# Reading a minibinder interface on a halobacterial output domain

The target is a halobacterial output domain-containing protein from Halomarina, and the sequence used may be one domain of it.

Target sequence: MTETRPSVAVVEAIAREAGVSPLDLPPLYDAIDPDSLDRLLPQDGTAEMTFRYYGYEVTLSDASDVRVTAVECASDTTGRQVAVVD

Starting minibinder, 80 residues: SHRNMKAVAVLDEKNDILIITATVDGKTVTETLMAKGKGKKKYKGVRAKAIDVDDPNMVKVSVYFKNGEFILSMRMPIPQ

A model of the two together, with the target as the first chain:
């Protein structure tokens, strides 16, 4: 029985959305402490966190439900938007 | 009437943790985040708001920079 940690799921979701390797992303700890993220999101999905990482707003309650939306920069909208958010 | 809610976020620089506390009708929930490395500085001087949600057993706390820019939020169960 193998389960993905929330912190890993976030990095993979952002890499997929941005079209880069996870290895090319800045360290997740620059945005949020990965161990704290994994501790605060128990498997039963009762908690939920939203934070910003690599130009995206990320919301999740567990590793299987990671939602990402591109955050607008100062210039015009040129980024992809995730239809799942709002 | 409405739920009486308050939220506070405090950076404990000695222990490198951000302490987020919500009080809802006299019940308190506290969560901590490790605030090390580059992330620690962004939590200095932060403000928090408690936000009502549909579920009476839950509270949402949003944390902002001193200038009002959003940092993070979390939805937490209130202790029974």
């Amino acid at each position: 029985m193998t389960e993905t940690r929330p912190s890993v799921a976030v990095v993979e979701a952002i890499a997929r959305e941005a079209g880069v390797s996870p290895l090319d992303l800045p360290p997740l700890y620059d945005a949020i402490d990965p161990d704290s993220l994994d501790r605060l999101l128990p498997q039963d999905g009762t908690a939920e966190m939203t934070f910003r990482y690599y130009g995206y707003e990320v919301t999740l309650s567990d590793a299987s439900d990671v939602r990402v939306t591109a955050v607008e920069c100062a210039s015009d909208t040129t980024g992809r938007q995730v239809a799942v958010v709002d | 009437s409405h739920r009486n809610m308050k939220a506070v976020a405090v950076l404990d620089e000695k222990n490198d943790i951000l302490i987020i506390t919500a009080t809802v009708d006299g019940k308190t929930v506290t969560e901590t985040l490790m605030a090390k490395g580059k992330g620690k500085k962004k939590y200095k001087g932060v403000r928090a708001k408690a936000i009502d949600v549909d579920d009476p057993n839950m509270v949402k706390v949003s944390v902002y920079f001193k200038n009002g820019e959003f940092i993070l939020s979390m939805r937490m169960p209130i202790p029974q």

## The site on the target

The starting design lay across two neighboring parts of the target. One was a helical stretch and its adjoining loop, including A31, D33, S36, R39 and L40. The other was a strand running from E48 to R52. The binder met the first with its strand 4 (T32, L33, M34) and with K42 from its helix 1. It met the second with strand 7 and the loop before it (F70, L72, S73, M74, R75). The structures here are models, and every verdict on binding comes from computed interface predictions, not from measured affinity.

Each design below was built on the running best, which at first was the starting design.

## Position 16 and the approach to the target strand

The first design carried D16->H. D16 sat in the binder's strand 2 and had no steady contact with the target. The replacement was predicted to diminish binding greatly, and the model no longer placed the binder with any confidence. With no contact at this position before the change, the interface does not explain the loss. The running best stayed as it was.

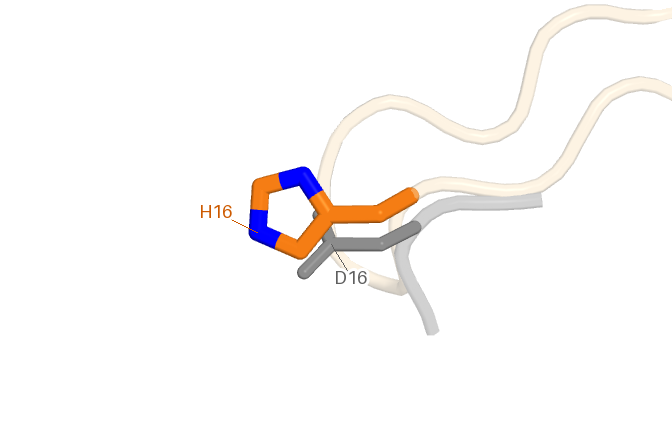
Close-up of D16->H, with the old side chain in gray and the new one in orange; no target residue (these are blue in the close-ups) is near enough to be drawn. Throughout, dashed lines are the polar contacts of just the one model drawn; the text follows the consensus of the predictions, so the two can differ.

Next came R75->Y, in strand 7. R75 packed against the target's E48, and its backbone formed a hydrogen bond with the backbone of the same residue. Predicted affinity fell sharply, and no trustworthy placement survived. A likely reason is charge: arginine is positive and suits a glutamate, whereas tyrosine is neutral. The design was not carried forward.

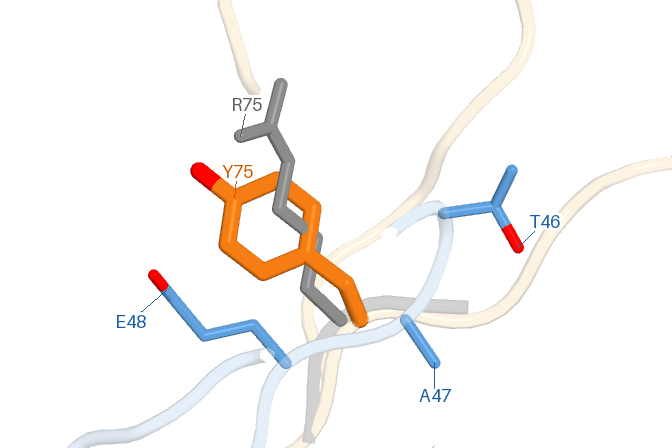
Close-up of R75->Y, laid onto the earlier design's pose, with target residues T46, A47 and E48.

The third design had E69->G, in the loop leading into strand 7. E69 made only marginal contact with the target's R52. Removing the side chain was computed to be strongly unfavorable, and the binder's position again became uncertain. Glutamate's negative charge may have helped beside the positive R52, but so slight a contact makes a thin explanation for so large a drop. The running best was still the starting design.

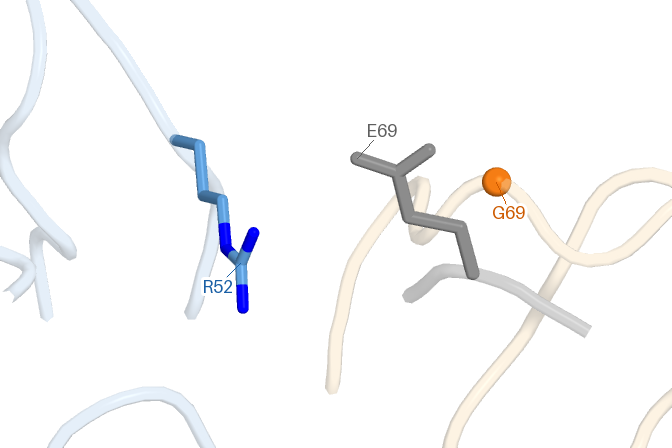
Close-up of E69->G, with target residue R52.

## Strand 4 beside S36, R39 and L40

T32->V/L33->E changed two adjacent residues in strand 4. The backbone of T32 had hydrogen-bonded to the target's R39, while the side chain of L33 had packed against S36 and L40. Predicted binding was essentially unchanged. The binder shifted in the model: V32 now packed against L40, and the backbone of E33 hydrogen-bonded to S36. M34 gave up D33 and its backbone bond to S36 but packed against S36, and A35 and P77 picked up contacts with D33 and T46. Gains and losses plausibly offset each other, though the pair cannot be separated. The design was not adopted.

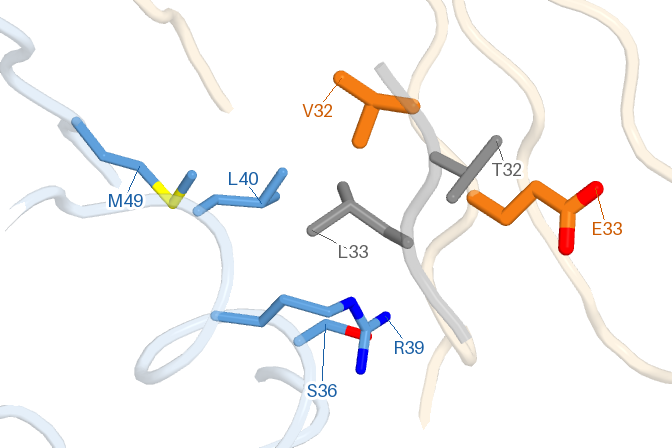
Close-up of T32->V/L33->E, with target residues S36, R39, L40 and M49.

The next design, T32->E/I71->L, returned to position 32 and added a change in strand 7. T32 offered its backbone bond to R39, and I71 lay at the margin of T50, F51 and R52. Together the replacements were predicted to improve binding, and this design became the running best. The backbone bond to R39 remained, and L71 still only grazed F51 and R52. A negative glutamate near the positive R39 is a reasonable explanation, but no variant tested either replacement alone.

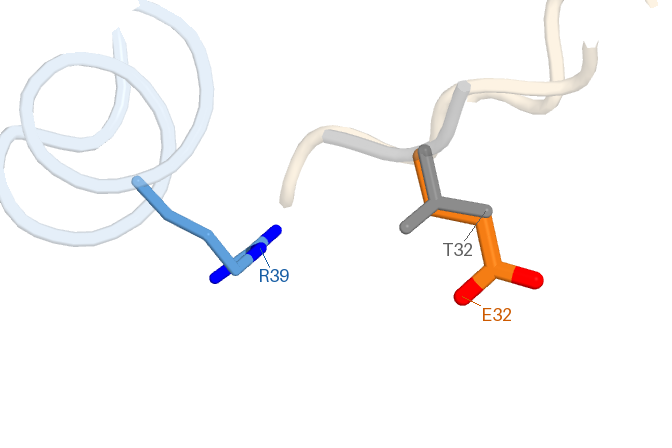
Close-up of T32->E, with target residue R39.

## Strand 7 along T50, and the L33 contact

S73->V altered the middle of strand 7, where the backbone of S73 paired with the backbone of the target's T50. Predicted affinity fell by a large margin. The backbone bond persisted and V73 even packed against T50, but the binder shifted, and M34 lost D33 while F70 lost T50. The bulkier side chain may have disturbed the fit around it. The running best did not change.

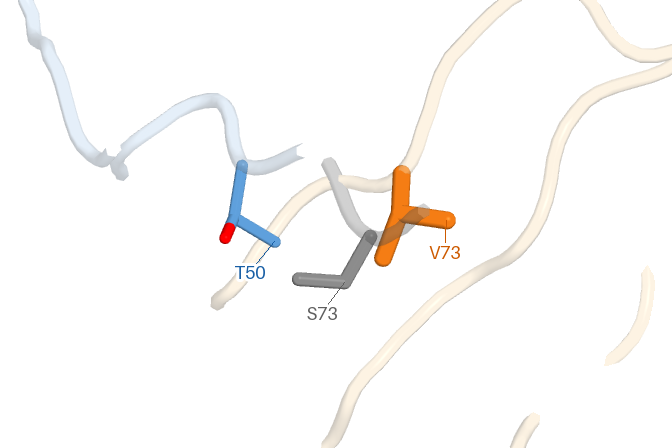
Close-up of S73->V, with target residue T50.

S73->H/P77->W put a larger side chain at the same position and another farther along the strand. Before the change, S73 held its backbone bond to T50, and P77 made slight contact with T46. The pair was computed to be highly unfavorable, and the model gave no dependable placement. Added bulk could again be responsible, but the two replacements were not tested apart. Neither was kept.

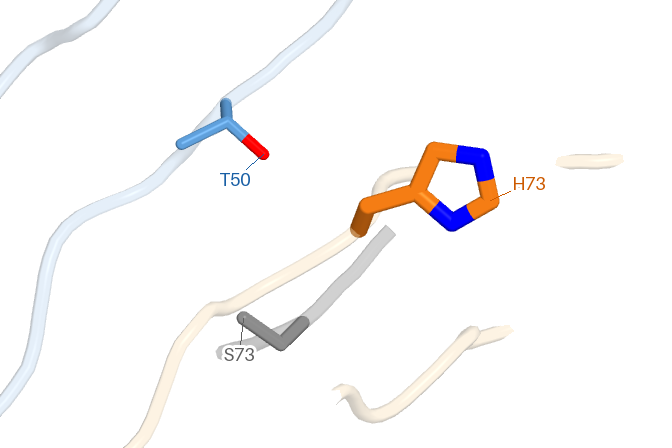
Close-up of S73->H, with target residue T50.

The following design had L33->A. In the running best, L33 packed against the target's I32, S36 and L40. Shortening it was predicted to impair binding severely, with no reliable pose left. Alanine has far less nonpolar surface to offer I32 and L40, which probably accounts for the loss. L33 was retained.

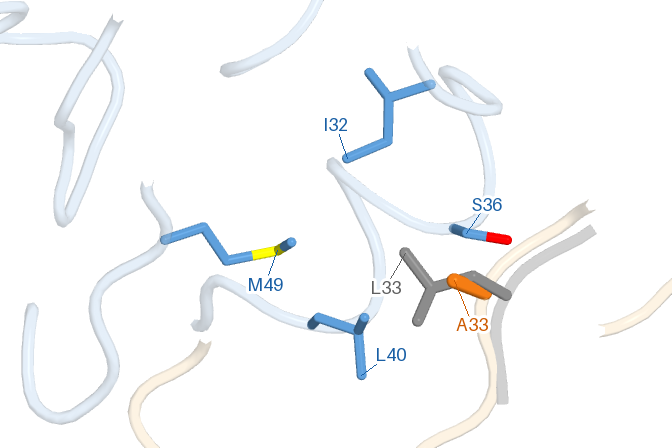
Close-up of L33->A, laid onto the earlier design's pose, with target residues I32, S36, L40 and M49.

R75->H came back to the residue facing E48, where R75 both packed and formed its backbone pairing. Predicted binding dropped steeply. Yet H75 kept the backbone bond, still packed against E48 and also reached A47, so the contacts alone do not account for the result. Histidine is usually neutral near physiological pH, and the loss of a firm positive charge next to E48 is one possible cause. The running best carried on with arginine.

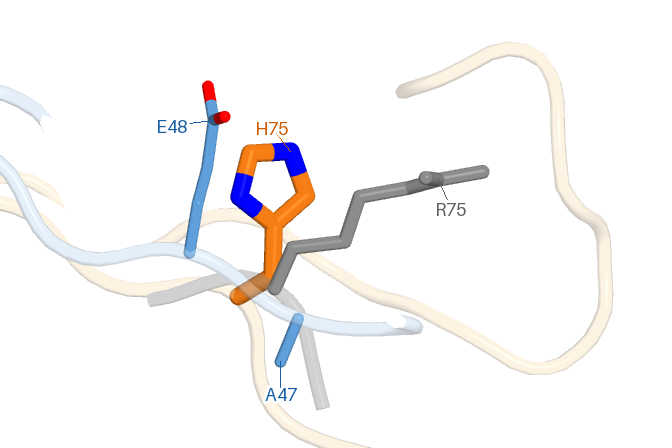
Close-up of R75->H, with target residues A47 and E48.

L33->V was a milder trim of the leucine that packed against I32, S36 and L40. Even so, it was computed to be strongly unfavorable. V33 made only slight contact with S36 and L40. Valine is nonpolar but smaller than leucine, so it probably filled the space less well. The running best was unchanged.

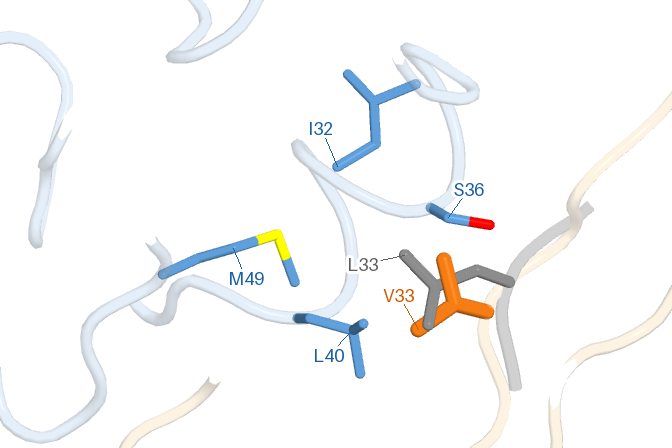
Close-up of L33->V, with target residues I32, S36, L40 and M49.

## F70 over the target strand, and the edge near R39

F70->D replaced an aromatic residue in the loop before strand 7. F70 had packed against T50, F51 and R52 of the target. The change was predicted to diminish binding greatly, and the model lost confidence in where the binder sat. Aspartate cannot supply the broad aromatic surface that phenylalanine laid on this strand, a likely reason for the fall. F70 stayed.

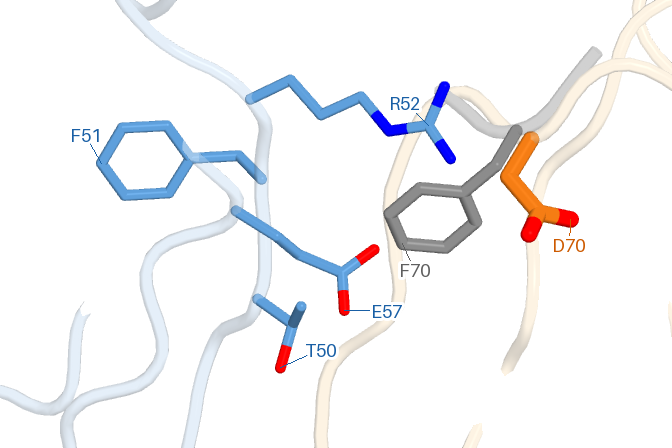
Close-up of F70->D, laid onto the earlier design's pose, with target residues T50, F51, R52 and E57.

E31->D/E32->H affected the edge of strand 4 and the loop just before it. E31 packed against L40, and E32, inherited from the earlier T32->E, held the backbone bond to R39. Predicted affinity neither rose nor fell appreciably. D31 formed a salt bridge with R39 while still packing against L40, and H32 kept the backbone bond. The new salt bridge may have made up for the negative charge lost at position 32, though the pair was tested only together. The running best stood.

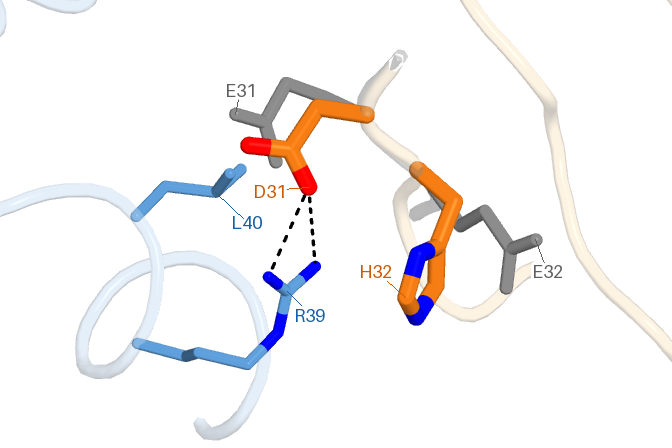
Close-up of E31->D/E32->H, with target residues R39 and L40.

## Position 65, F70 again, and helix 1

F65->N lay in a loop away from the interface, where F65 had no steady contact with the target. The replacement was predicted to boost binding and was carried forward. N65 made no steady contact either. Elsewhere, the side chain of K42 hydrogen-bonded to the backbone of A31, but nothing in the model shows how position 65 would bring that about. The cause remains open.

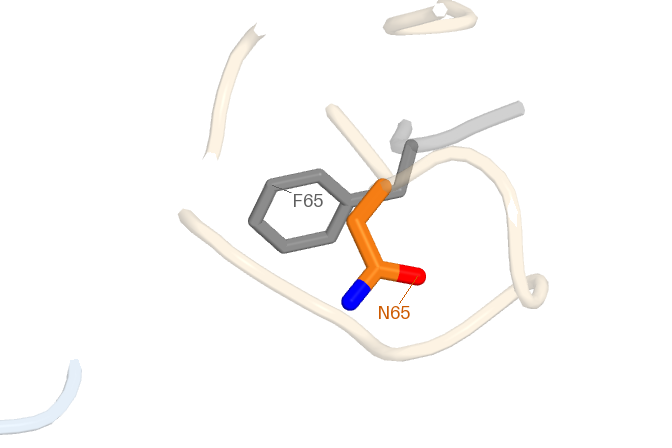
Close-up of F65->N; no target residue is near enough to be drawn.

F70->S tested a small polar residue where F70 packed against T50 and R52. It was predicted to impair binding badly. S70 just touched R52, and L72 lost its packing against F51, although the backbone of G39 gained a bond with that of D30. As with aspartate, the missing aromatic surface is the probable reason. The running best kept F70.

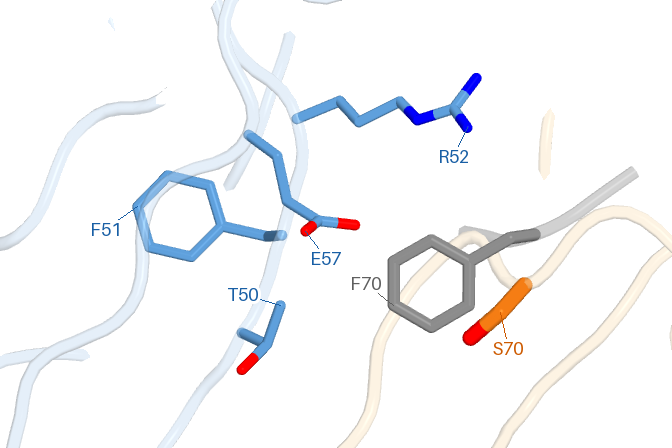
Close-up of F70->S, with target residues T50, F51, R52 and E57.

G39->L added a side chain in helix 1, where G39 had sat at the fringe of Y29 and D30. Predicted affinity rose, and the design became the running best. L39 packed against Y29, A31, I32 and D33, and neighboring K38 formed a salt bridge with D30. The simplest reading is that leucine supplied nonpolar surface that glycine lacks, next to target residues such as Y29 and I32.

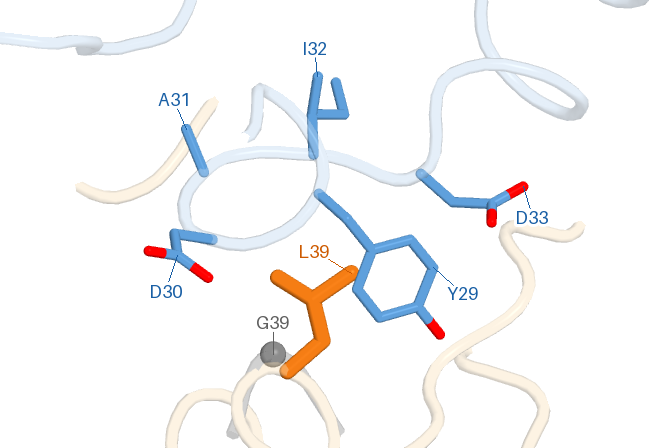
Close-up of G39->L, with target residues Y29, D30, A31, I32 and D33.

## The loop beside helix 1, and positions 49 and 60

A35->L enlarged a residue in the loop between strand 4 and helix 1. A35 had no steady contact with the target. The change was computed to be unfavorable and was dropped. L35 made no steady contact itself, but K38 lost its salt bridge and packing with D30, and L39 lost Y29. L33 gained I32. The larger side chain may have disturbed the neighboring helix 1 contacts.

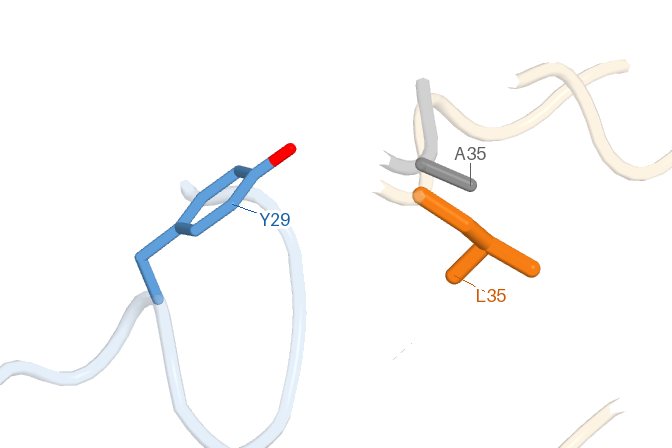
Close-up of A35->L, with target residue Y29.

K49->Q/K60->L replaced two lysines, in strands 5 and 6, neither in steady contact with the target. Predicted binding held level. Q49 and L60 made no steady contact either, in keeping with positions that contribute little to this interface. The running best remained in place.

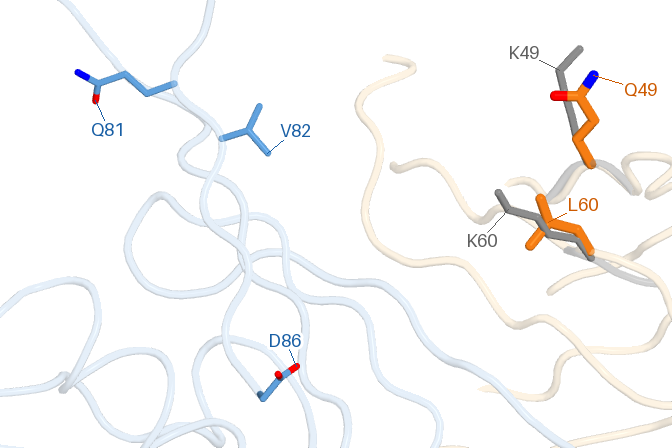
Close-up of K49->Q/K60->L, with target residues Q81, V82 and D86.

## The L40 edge and the aromatic position

E31->P replaced the glutamate that packed against L40. It was predicted to improve binding and became the running best. P31 touched L40 only lightly. L33 gained I32 and P77 gained T46, while R75 no longer packed against E48. Proline is more rigid than glutamate and may have steadied this loop, but the contacts do not prove it.

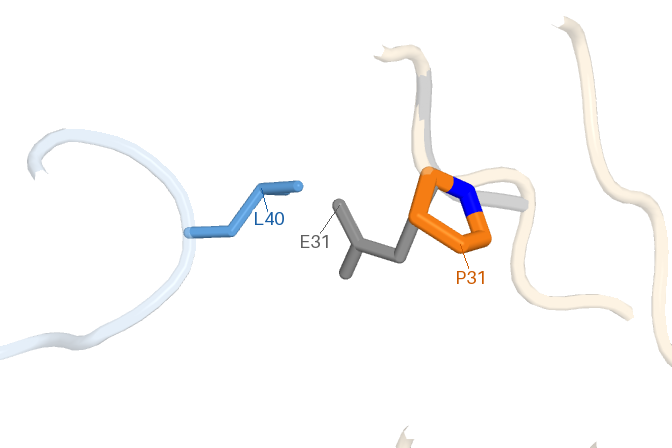
Close-up of E31->P, with target residue L40.

F70->Y kept an aromatic ring where F70 packed against T50 and R52, and added a hydroxyl group. Predicted affinity was about the same. The side chain of Y70 hydrogen-bonded to the backbone of T50 and still packed against R52, while L72 regained F51. Retaining the ring probably preserved most of what phenylalanine provided. The running best was not replaced.

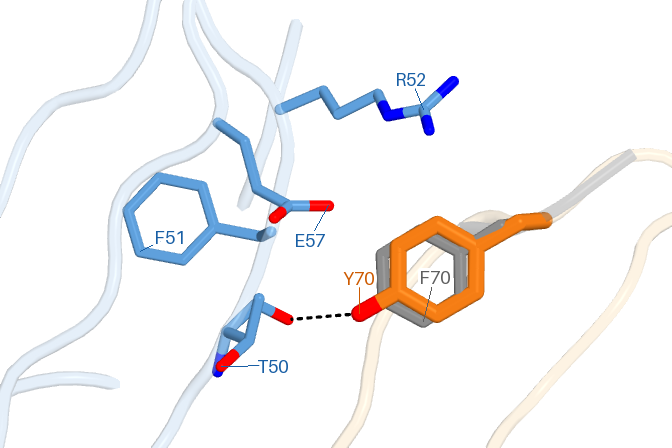
Close-up of F70->Y, with target residues T50, F51, R52 and E57.

The overall best was therefore the design with E31->P, T32->E, G39->L, F65->N and I71->L, predicted to bind far better than the start.

Final design: SHRNMKAVAVLDEKNDILIITATVDGKTVTPELMAKGKLKKKYKGVRAKAIDVDDPNMVKVSVYNKNGEFLLSMRMPIPQ

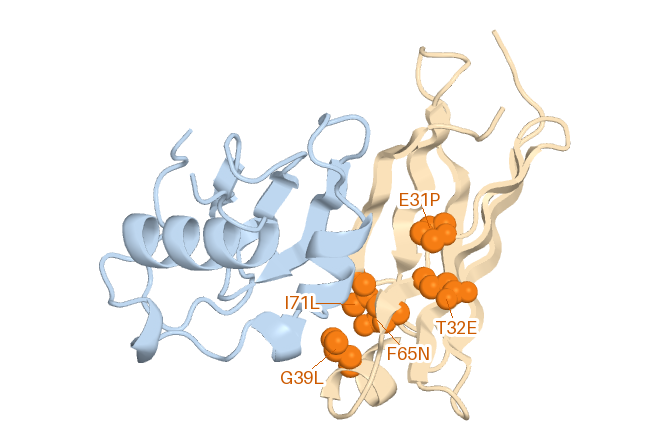
The whole final complex, with the target in pale blue, the binder in pale orange and the side chains that differ from the start as orange spheres.

## What this target wants from a binder

The predictions favor a leucine at position 33, packed against the target's I32, S36 and L40. Alanine and valine were both too small there. Glutamate was tolerated only alongside T32->V and in a shifted pose, so it is no clear substitute. They also favor leucine over glycine at 39, against Y29, A31, I32 and D33, with K38 close to D30.

Over the target strand, position 70 calls for an aromatic side chain: phenylalanine and tyrosine fared alike, while aspartate and serine fared far worse. Position 75 favors arginine beside E48, since tyrosine and histidine both cost a great deal. At 73, small serine is the safer choice. Valine was costly even with its backbone bond to T50 intact, and histidine failed in company with P77->W.

Near R39, glutamate at 32 is promising but was never isolated from its partner changes. Proline did better than glutamate at 31. The predictions also advise against removing E69, enlarging A35 or changing D16 to histidine, even though these residues touch the target little or not at all. The benefit of asparagine at 65 is likewise unexplained by contacts, a reminder that the interface alone does not account for every predicted change.